An exposed phenylalanine on a β-strand was the most distinctive residue of this site on a single-stranded DNA-binding protein from Clostridia. Around it lay several lysines and, further across the surface, a tryptophan and arginines. The binder was a nanobody (VHH). All structures and all effects on binding described here came from computer prediction, and none was measured at the bench.

Target sequence: MLNKSILMGRLTADAETKTFDEKKRVSKFTLAVDRDYIDKEGNRDTDFIQIVAWNLPEKFIAKYLKKGELVAAEGRLQTRKYEKEEIHYVTELYADSVHPTNFKKNE

Starting nanobody: QVQLQESGGGLVQAGGSLRLSCAASGQTLNIDIMGWFRQAPGKEREFVALINLRNGRTYYADSVQGRFTISRDNAETTVYLQMNSLKPEDTAVYYCAAVNLETMGRSTEIDYWGQGTQVTVSS

The predicted pose of the binder on its target:
């Protein structure tokens, strides 16, 4: 079934990564995505979208997935649930690609 | 919290097959990823296979790609490792592993481990 999302936003914190071997890892991070309209009080609201990405290169994560970095992500939305004291539902973007918007150099 | 119990290990001749099972119990809603690691005598524990329980996607170490298949039942509380074309170098203790994505943090550690099951492949 059709399920596609493309968004751009800033990381609210450094990405969290679990590494299984040199090639296999999973990263989770949240993007703050500003809405394209202003409310009646003059404020621009922000959506906070959780991103899950598999097998991003270790150097890419270290360089571009830090708090405040602006990135674009595309993939499909998926839901999961977990139990802490009660059942919680989370909708996440499972990314097919993550793109930096600002190149960094070792200067 | 979560307990993982492996079964299906044993002695098999090279070229043979075994099927490992791992049953999860406890707070299984909190498991997002399950899989298998192995440890041969005198070596460090190494990744074998993982399955993402949310979308069914599978991931394999290069050394087992094409020979091993990870799968799950429909209830998502048990995963299997079908091991075909076994080689003496596959001899190891195989550990079931589980990951909770909500407790992702500064650690790269697996959240839950089983007790392990021995697989021995004779030449």

Numbering runs sequentially along each chain and follows no antibody scheme. In the starting model, the target's phenylalanine, F20, was surrounded by binder residues F37, F47, L50, V99 and I110. The binder's CDR3 lay along the strands bearing target K18 and K28, while CDR1 reached target K81, E83 and I87. Each step changed the parent sequence, meaning the best design up to that point, and was compared with it.

## Step 1: T108S

Binder T108, in CDR3, only grazed target T17 and T19. Replacing it with serine left predicted affinity about the same, and the parent sequence was kept. S108 brushed the same residues and K18, which suggested that the threonine's methyl group contributed little.

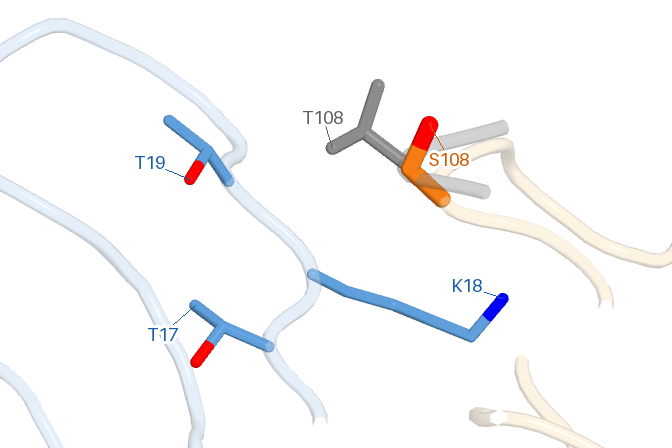
T108S beside target T17, K18 and T19, with the old side chain in gray, the new one in orange and target residues in blue. Throughout, dashed lines are the polar contacts of just the one model drawn; the discussion ignores those that don't recur across predictions.

## Step 2: V99I

V99, in the binder's CDR3, packed against target K18 and F20. The isoleucine variant ranked level with the parent sequence and was not adopted. I99 kept both partners, while binder Y59, L101 and E102 lost their packing against target K24, V26 and R80, respectively. There was apparently room for the extra carbon, but no net benefit from it.

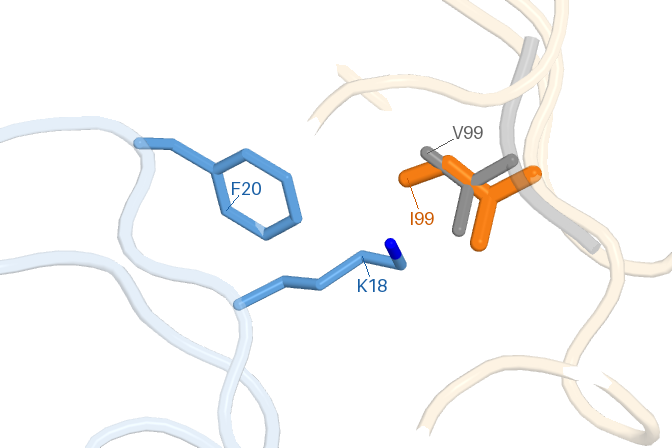
V99I with target K18 and F20.

## Step 3: D111Y

Binder D111, near the end of CDR3, formed a salt bridge with target K18. With tyrosine there, the design was expected to be a much weaker binder, and it was dropped. The prediction could no longer place the nanobody reliably, so there were no new contacts to read. Losing the charge, adding a bulky ring, or both could have been responsible.

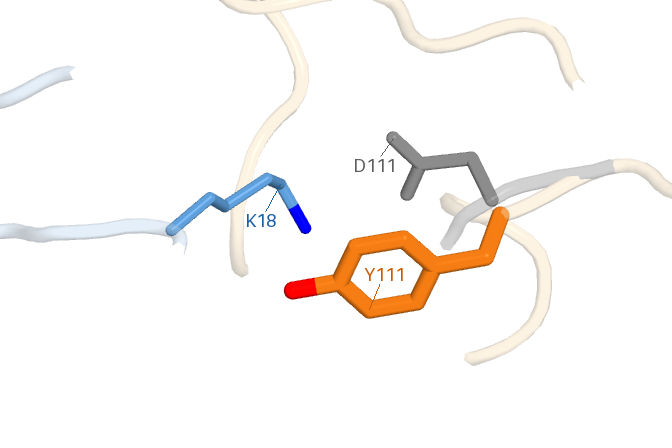
D111Y near target K18, with the variant superposed on the earlier design's pose.

## Step 4: D32Y+E102D

In the binder, CDR1 residue D32 lay at the edge of target R80, while CDR3 residue E102 formed a salt bridge with R80 and packed against it and Y82. The pair came out far behind in the prediction and was discarded. No dependable pose emerged. One change removed an acid near R80 and the other shortened one, but this step could not separate their effects.

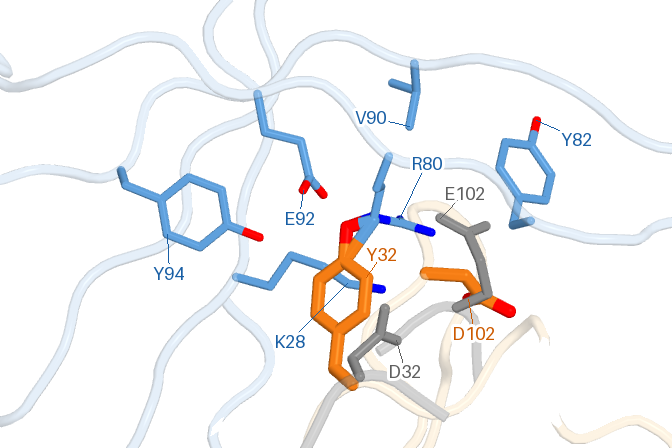
D32Y+E102D among target residues including K28, R80, Y82 and Y94.

## Step 5: L29F

L29, in the binder's CDR1, rested against target K81 and I87. The modelled interface deteriorated with phenylalanine, so leucine stayed. F29 kept those partners and also reached Y82 and E83. Touching more residues thus did not mean a better fit, and the flat, rigid ring may have suited this patch less well than a branched aliphatic chain.

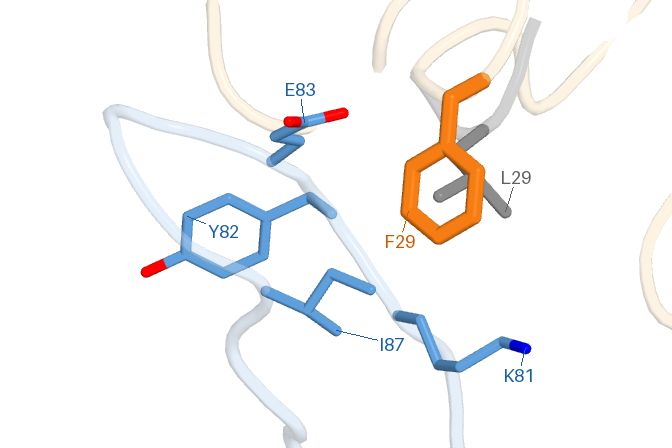
L29F with target K81, Y82, E83 and I87.

## Step 6: I110T

Binder I110, in CDR3, was part of the hydrophobic cluster around target F20. Predicted affinity was lower with threonine, and the change was rejected. T110 had no lasting contact with the target. Binder E109 lost its backbone hydrogen bond to target K18, and binder M104 lost its packing on T17 and S27, although binder E102 gained a backbone hydrogen bond to K28. The smaller, polar side chain probably left F20 less covered and let the loop shift.

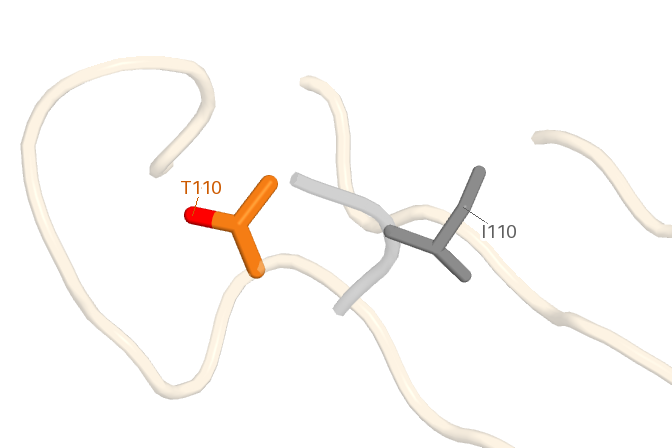
I110T, with the old binder superposed on the new pose and no target residue near enough to draw.

## Step 7: L101E

The side chain of binder L101, in CDR3, packed against target V26, and its backbone formed a hydrogen bond with target K28. The glutamate variant ranked far worse and was set aside. Its placement on the target was uncertain. Despite the basic residues nearby, a carboxylate pressed against valine would pay to shed its water, a plausible reason for the loss.

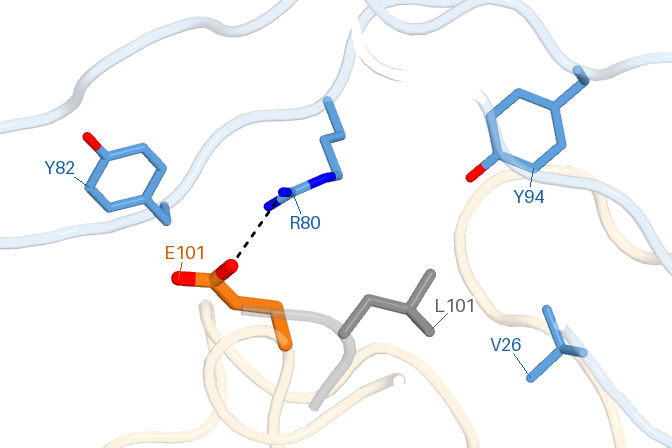
L101E with target V26, R80, Y82 and Y94.

## Step 8: M104Y+I110Y

Binder M104 spread across target E16, T17, K18, V26, S27 and K28, and I110 touched target F20. Putting tyrosine at both CDR3 positions made the predicted affinity much lower, and the parent sequence remained. No trustworthy complex was obtained. The rings may have been too bulky for spaces that aliphatic chains had filled, though either change alone might have caused the drop.

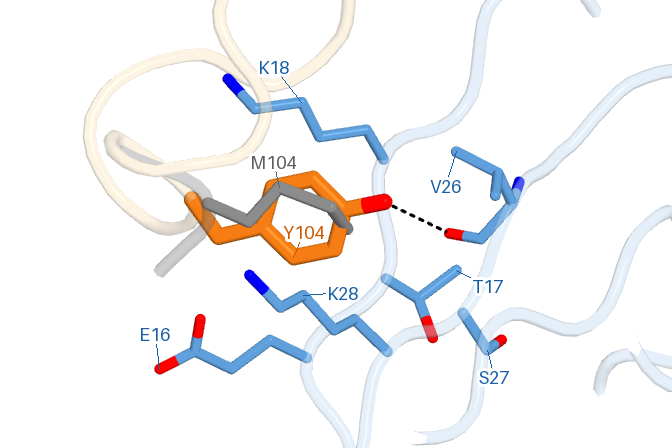
M104Y with target E16, T17, K18, V26, S27 and K28.

## Step 9: R106K+T108D

In the binder's CDR3, R106 made no persistent contact with the target, and T108 skimmed target T17 and T19. The double variant came out ahead in the prediction and became the parent sequence. K106 stayed clear of the target, D108 lightly touched T17, K18 and T19, and the salt bridge from binder D111 to target K18 disappeared.

The contacts did not explain the gain. An added negative charge near K18 may have helped, but neither change was tested alone. Because the design improved without the D111 salt bridge, its loss was probably not the whole explanation for step 3.

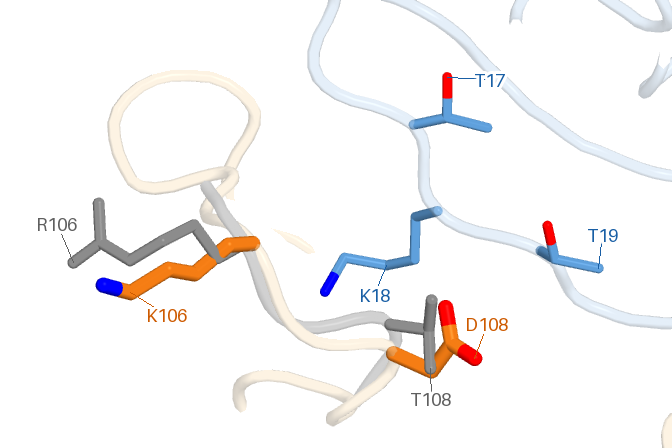
R106K+T108D, with target T17, K18 and T19.

## Step 10: L29R+D32T

Both changes fell in the binder's CDR1, where L29 packed against target K81 and I87 and D32 just reached target R80. The design was expected to be a far weaker binder and went no further. The model gave no settled pose. Adding a positive charge and removing a negative one beside K81 and R80 could have been electrostatically unfavorable, although the share of each was unknown.

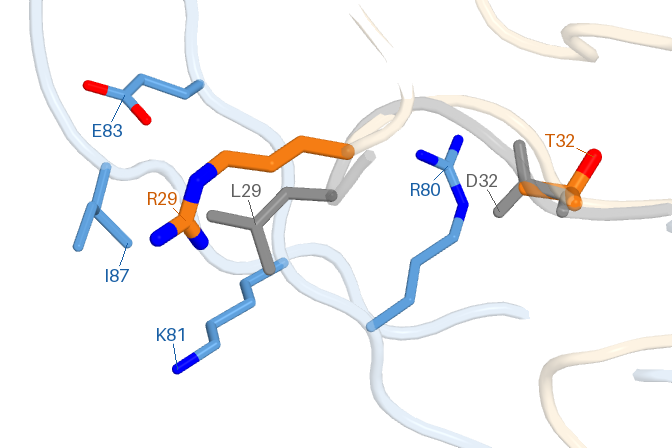
L29R+D32T with target R80, K81, E83 and I87.

## Step 11: D32F

This time binder D32, with its marginal contact to target R80, was changed alone. The modelled interface deteriorated severely, and aspartate was retained. The variant could not be docked with confidence. A single change here was therefore enough to upset the prediction, perhaps because the aspartate offset the charge of R80 or helped hold the binder's loops in shape.

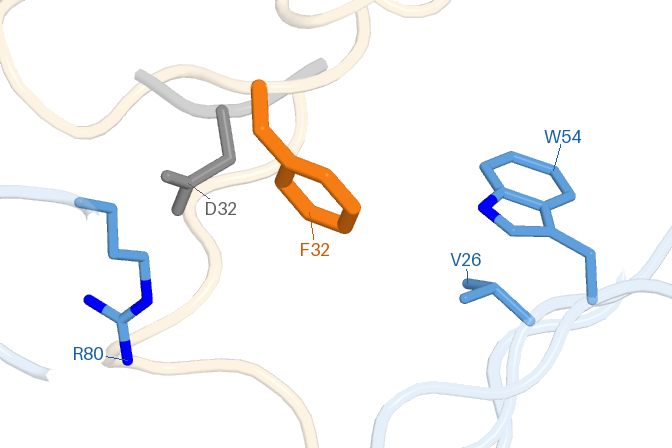
D32F with target V26, W54 and R80.

## Step 12: Y59W

Binder Y59, in CDR2, lay against target K24 and W54. Tryptophan ranked worse and was not carried forward. W59 touched the same residues, but binder Y60 lost its backbone hydrogen bond to target K24, and binder E102 no longer packed against target R80. The larger ring probably nudged the nanobody out of its earlier fit.

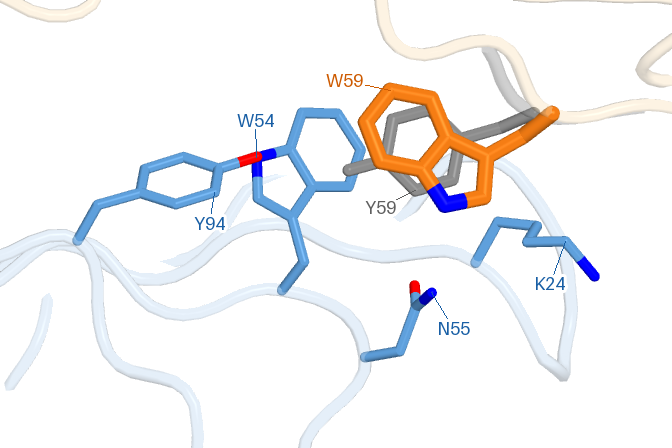
Y59W with target K24, W54, N55 and Y94.

## Step 13: L29Y+D32S

In the parent sequence, L29 still packed against the patch around target I87, and D32 sat at the fringe of target R80. This combination fell far behind in the prediction and was abandoned. Its binding pose was unresolved. The effects could not be separated, but phenylalanine, threonine, tyrosine and now serine at position 32 had all accompanied large losses. That pointed more to the missing aspartate than to the size of its replacement.

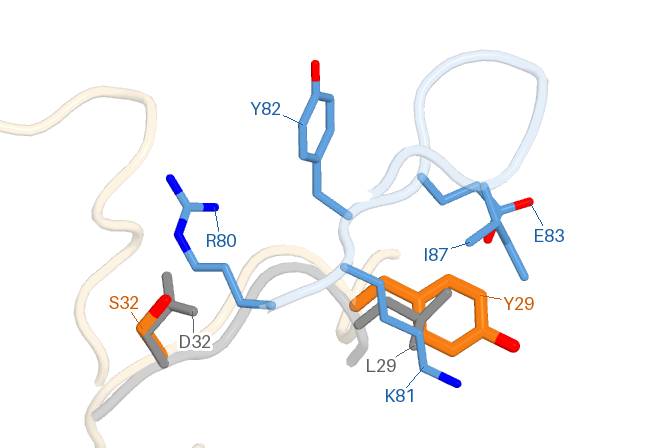
L29Y+D32S with target R80, K81, Y82, E83 and I87.

## Step 14: D108G

Binder D108, introduced in step 9, made glancing contact with target T17, K18 and T19. With glycine, predicted affinity was lower, so D108 stayed. G108 remained marginally in touch with T17 and K18. The result fitted a useful role for the negative charge, although glycine could also have made CDR3 too flexible.

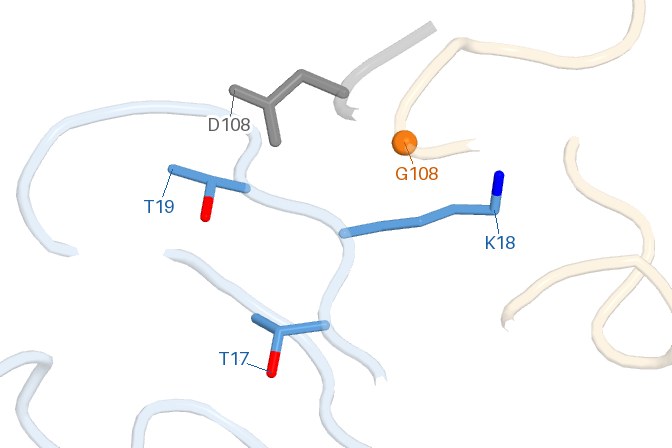
D108G with target T17, K18 and T19.

## Step 15: R54N

Binder R54, in CDR2, packed against target R80 and formed a hydrogen bond with the backbone of target K81. The asparagine variant was expected to be a stronger binder and took over as the parent sequence. N54 only brushed R80, and binder L29 gained packing against target E83. Removing a positive charge from beside R80 and K81 probably outweighed the lost hydrogen bond.

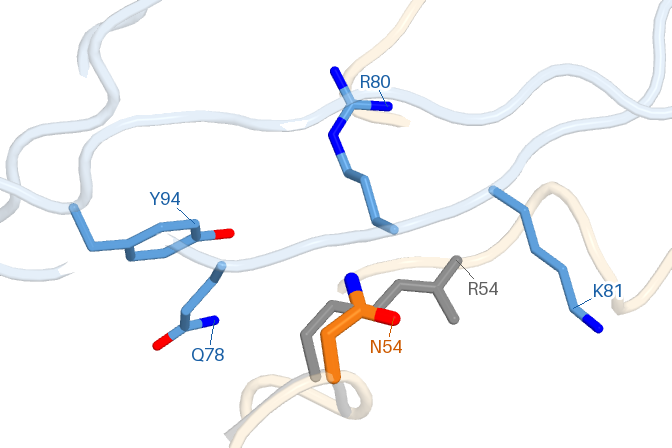
R54N with target Q78, R80, K81 and Y94.

## Step 16: N30K

Binder N30, in CDR1, packed against target E83 and formed a hydrogen bond with its backbone. Lysine ranked worse, and asparagine was kept. K30 scarcely touched E83 and formed no salt bridge with it, while binder L29 and Y59 lost packing against target Y82 and K24, respectively. The short amide seemed to supply a backbone contact that a long, mobile lysine could not replace.

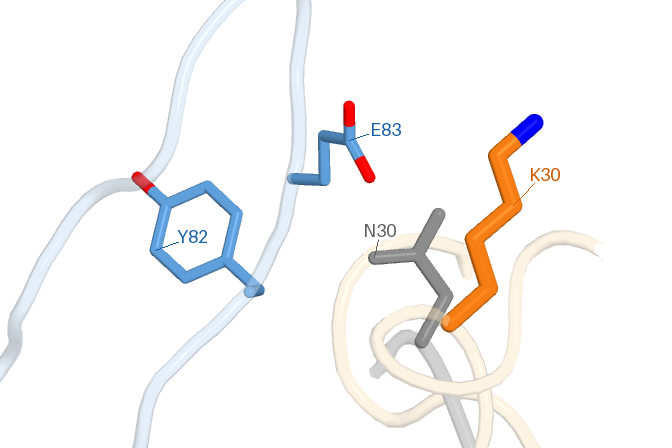
N30K with target Y82 and E83.

## Step 17: N52D

N52, in the binder's CDR2, made slight contact with target W54 and Y94. The modelled interface improved with aspartate, and this variant became the parent sequence. D52 had the same faint contacts, and binder L29 lost its packing against target Y82, so the contacts did not account for the gain. Since the two side chains are nearly the same shape, longer-range attraction to the basic site was a reasonable explanation.

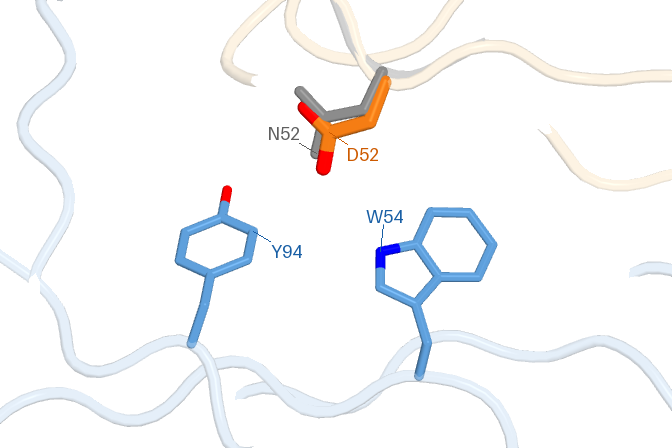
N52D with target W54 and Y94.

## Step 18: T58A

Binder T58, in CDR2, had no stable contact with the target. The alanine variant finished about even in the prediction, leaving the parent sequence unchanged. A58 was likewise out of contact, consistent with a side chain that played little part in the interface.

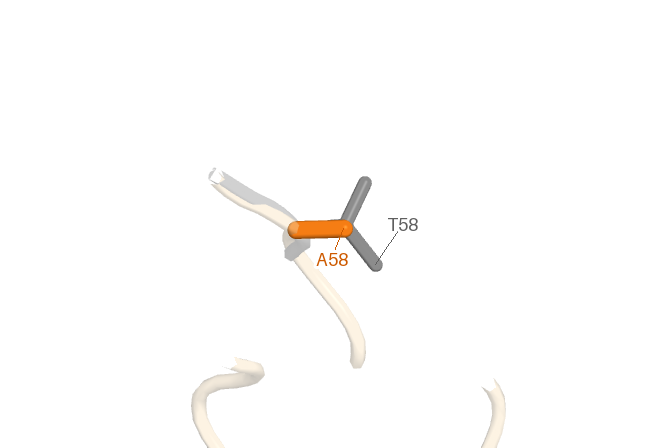
T58A, with no target residue close enough to be shown.

## The resulting design

The best design was that of step 17, carrying N52D+R54N+R106K+T108D. It ranked far better than the starting nanobody, and its interface was predicted with confidence.

Final sequence: QVQLQESGGGLVQAGGSLRLSCAASGQTLNIDIMGWFRQAPGKEREFVALIDLNNGRTYYADSVQGRFTISRDNAETTVYLQMNSLKPEDTAVYYCAAVNLETMGKSDEIDYWGQGTQVTVSS

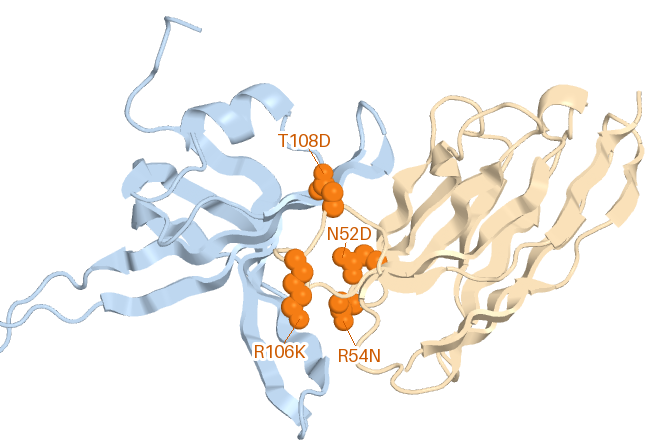
The final complex, with the target in pale blue, the binder in pale orange and the side chains that differ from the start as orange spheres.

## What this target wants from a binder

The predictions favored a close-fitting hydrophobic core. In the final model, binder F37, F47, L50, V99 and I110 enclosed target F20, and binder I33, L50 and Y59 covered target W54, although F37, F47, L50 and I33 were never varied. Position 99 accepted valine or isoleucine, 110 preferred isoleucine to threonine, and 59 preferred tyrosine to tryptophan. Binder L101 and M104 added nonpolar side chains along CDR3, whose backbone formed hydrogen bonds with target K18 and K28. In CDR1, leucine at 29 and asparagine at 30 were favored against target I87 and E83.

Around that core, the predictions favored acidic or neutral side chains facing the basic surface: D32 above all, D52, probably D108, and asparagine rather than arginine at 54. Binder E102 and D62 formed salt bridges with target R80 and K23, though neither was tested alone.

They disfavored larger aromatic rings at packed positions, a charge at 101, tyrosine in place of D111, and positive charge beside target R80 and K81. Lightly touching residues could matter greatly, and additional contacts did not guarantee a higher predicted affinity.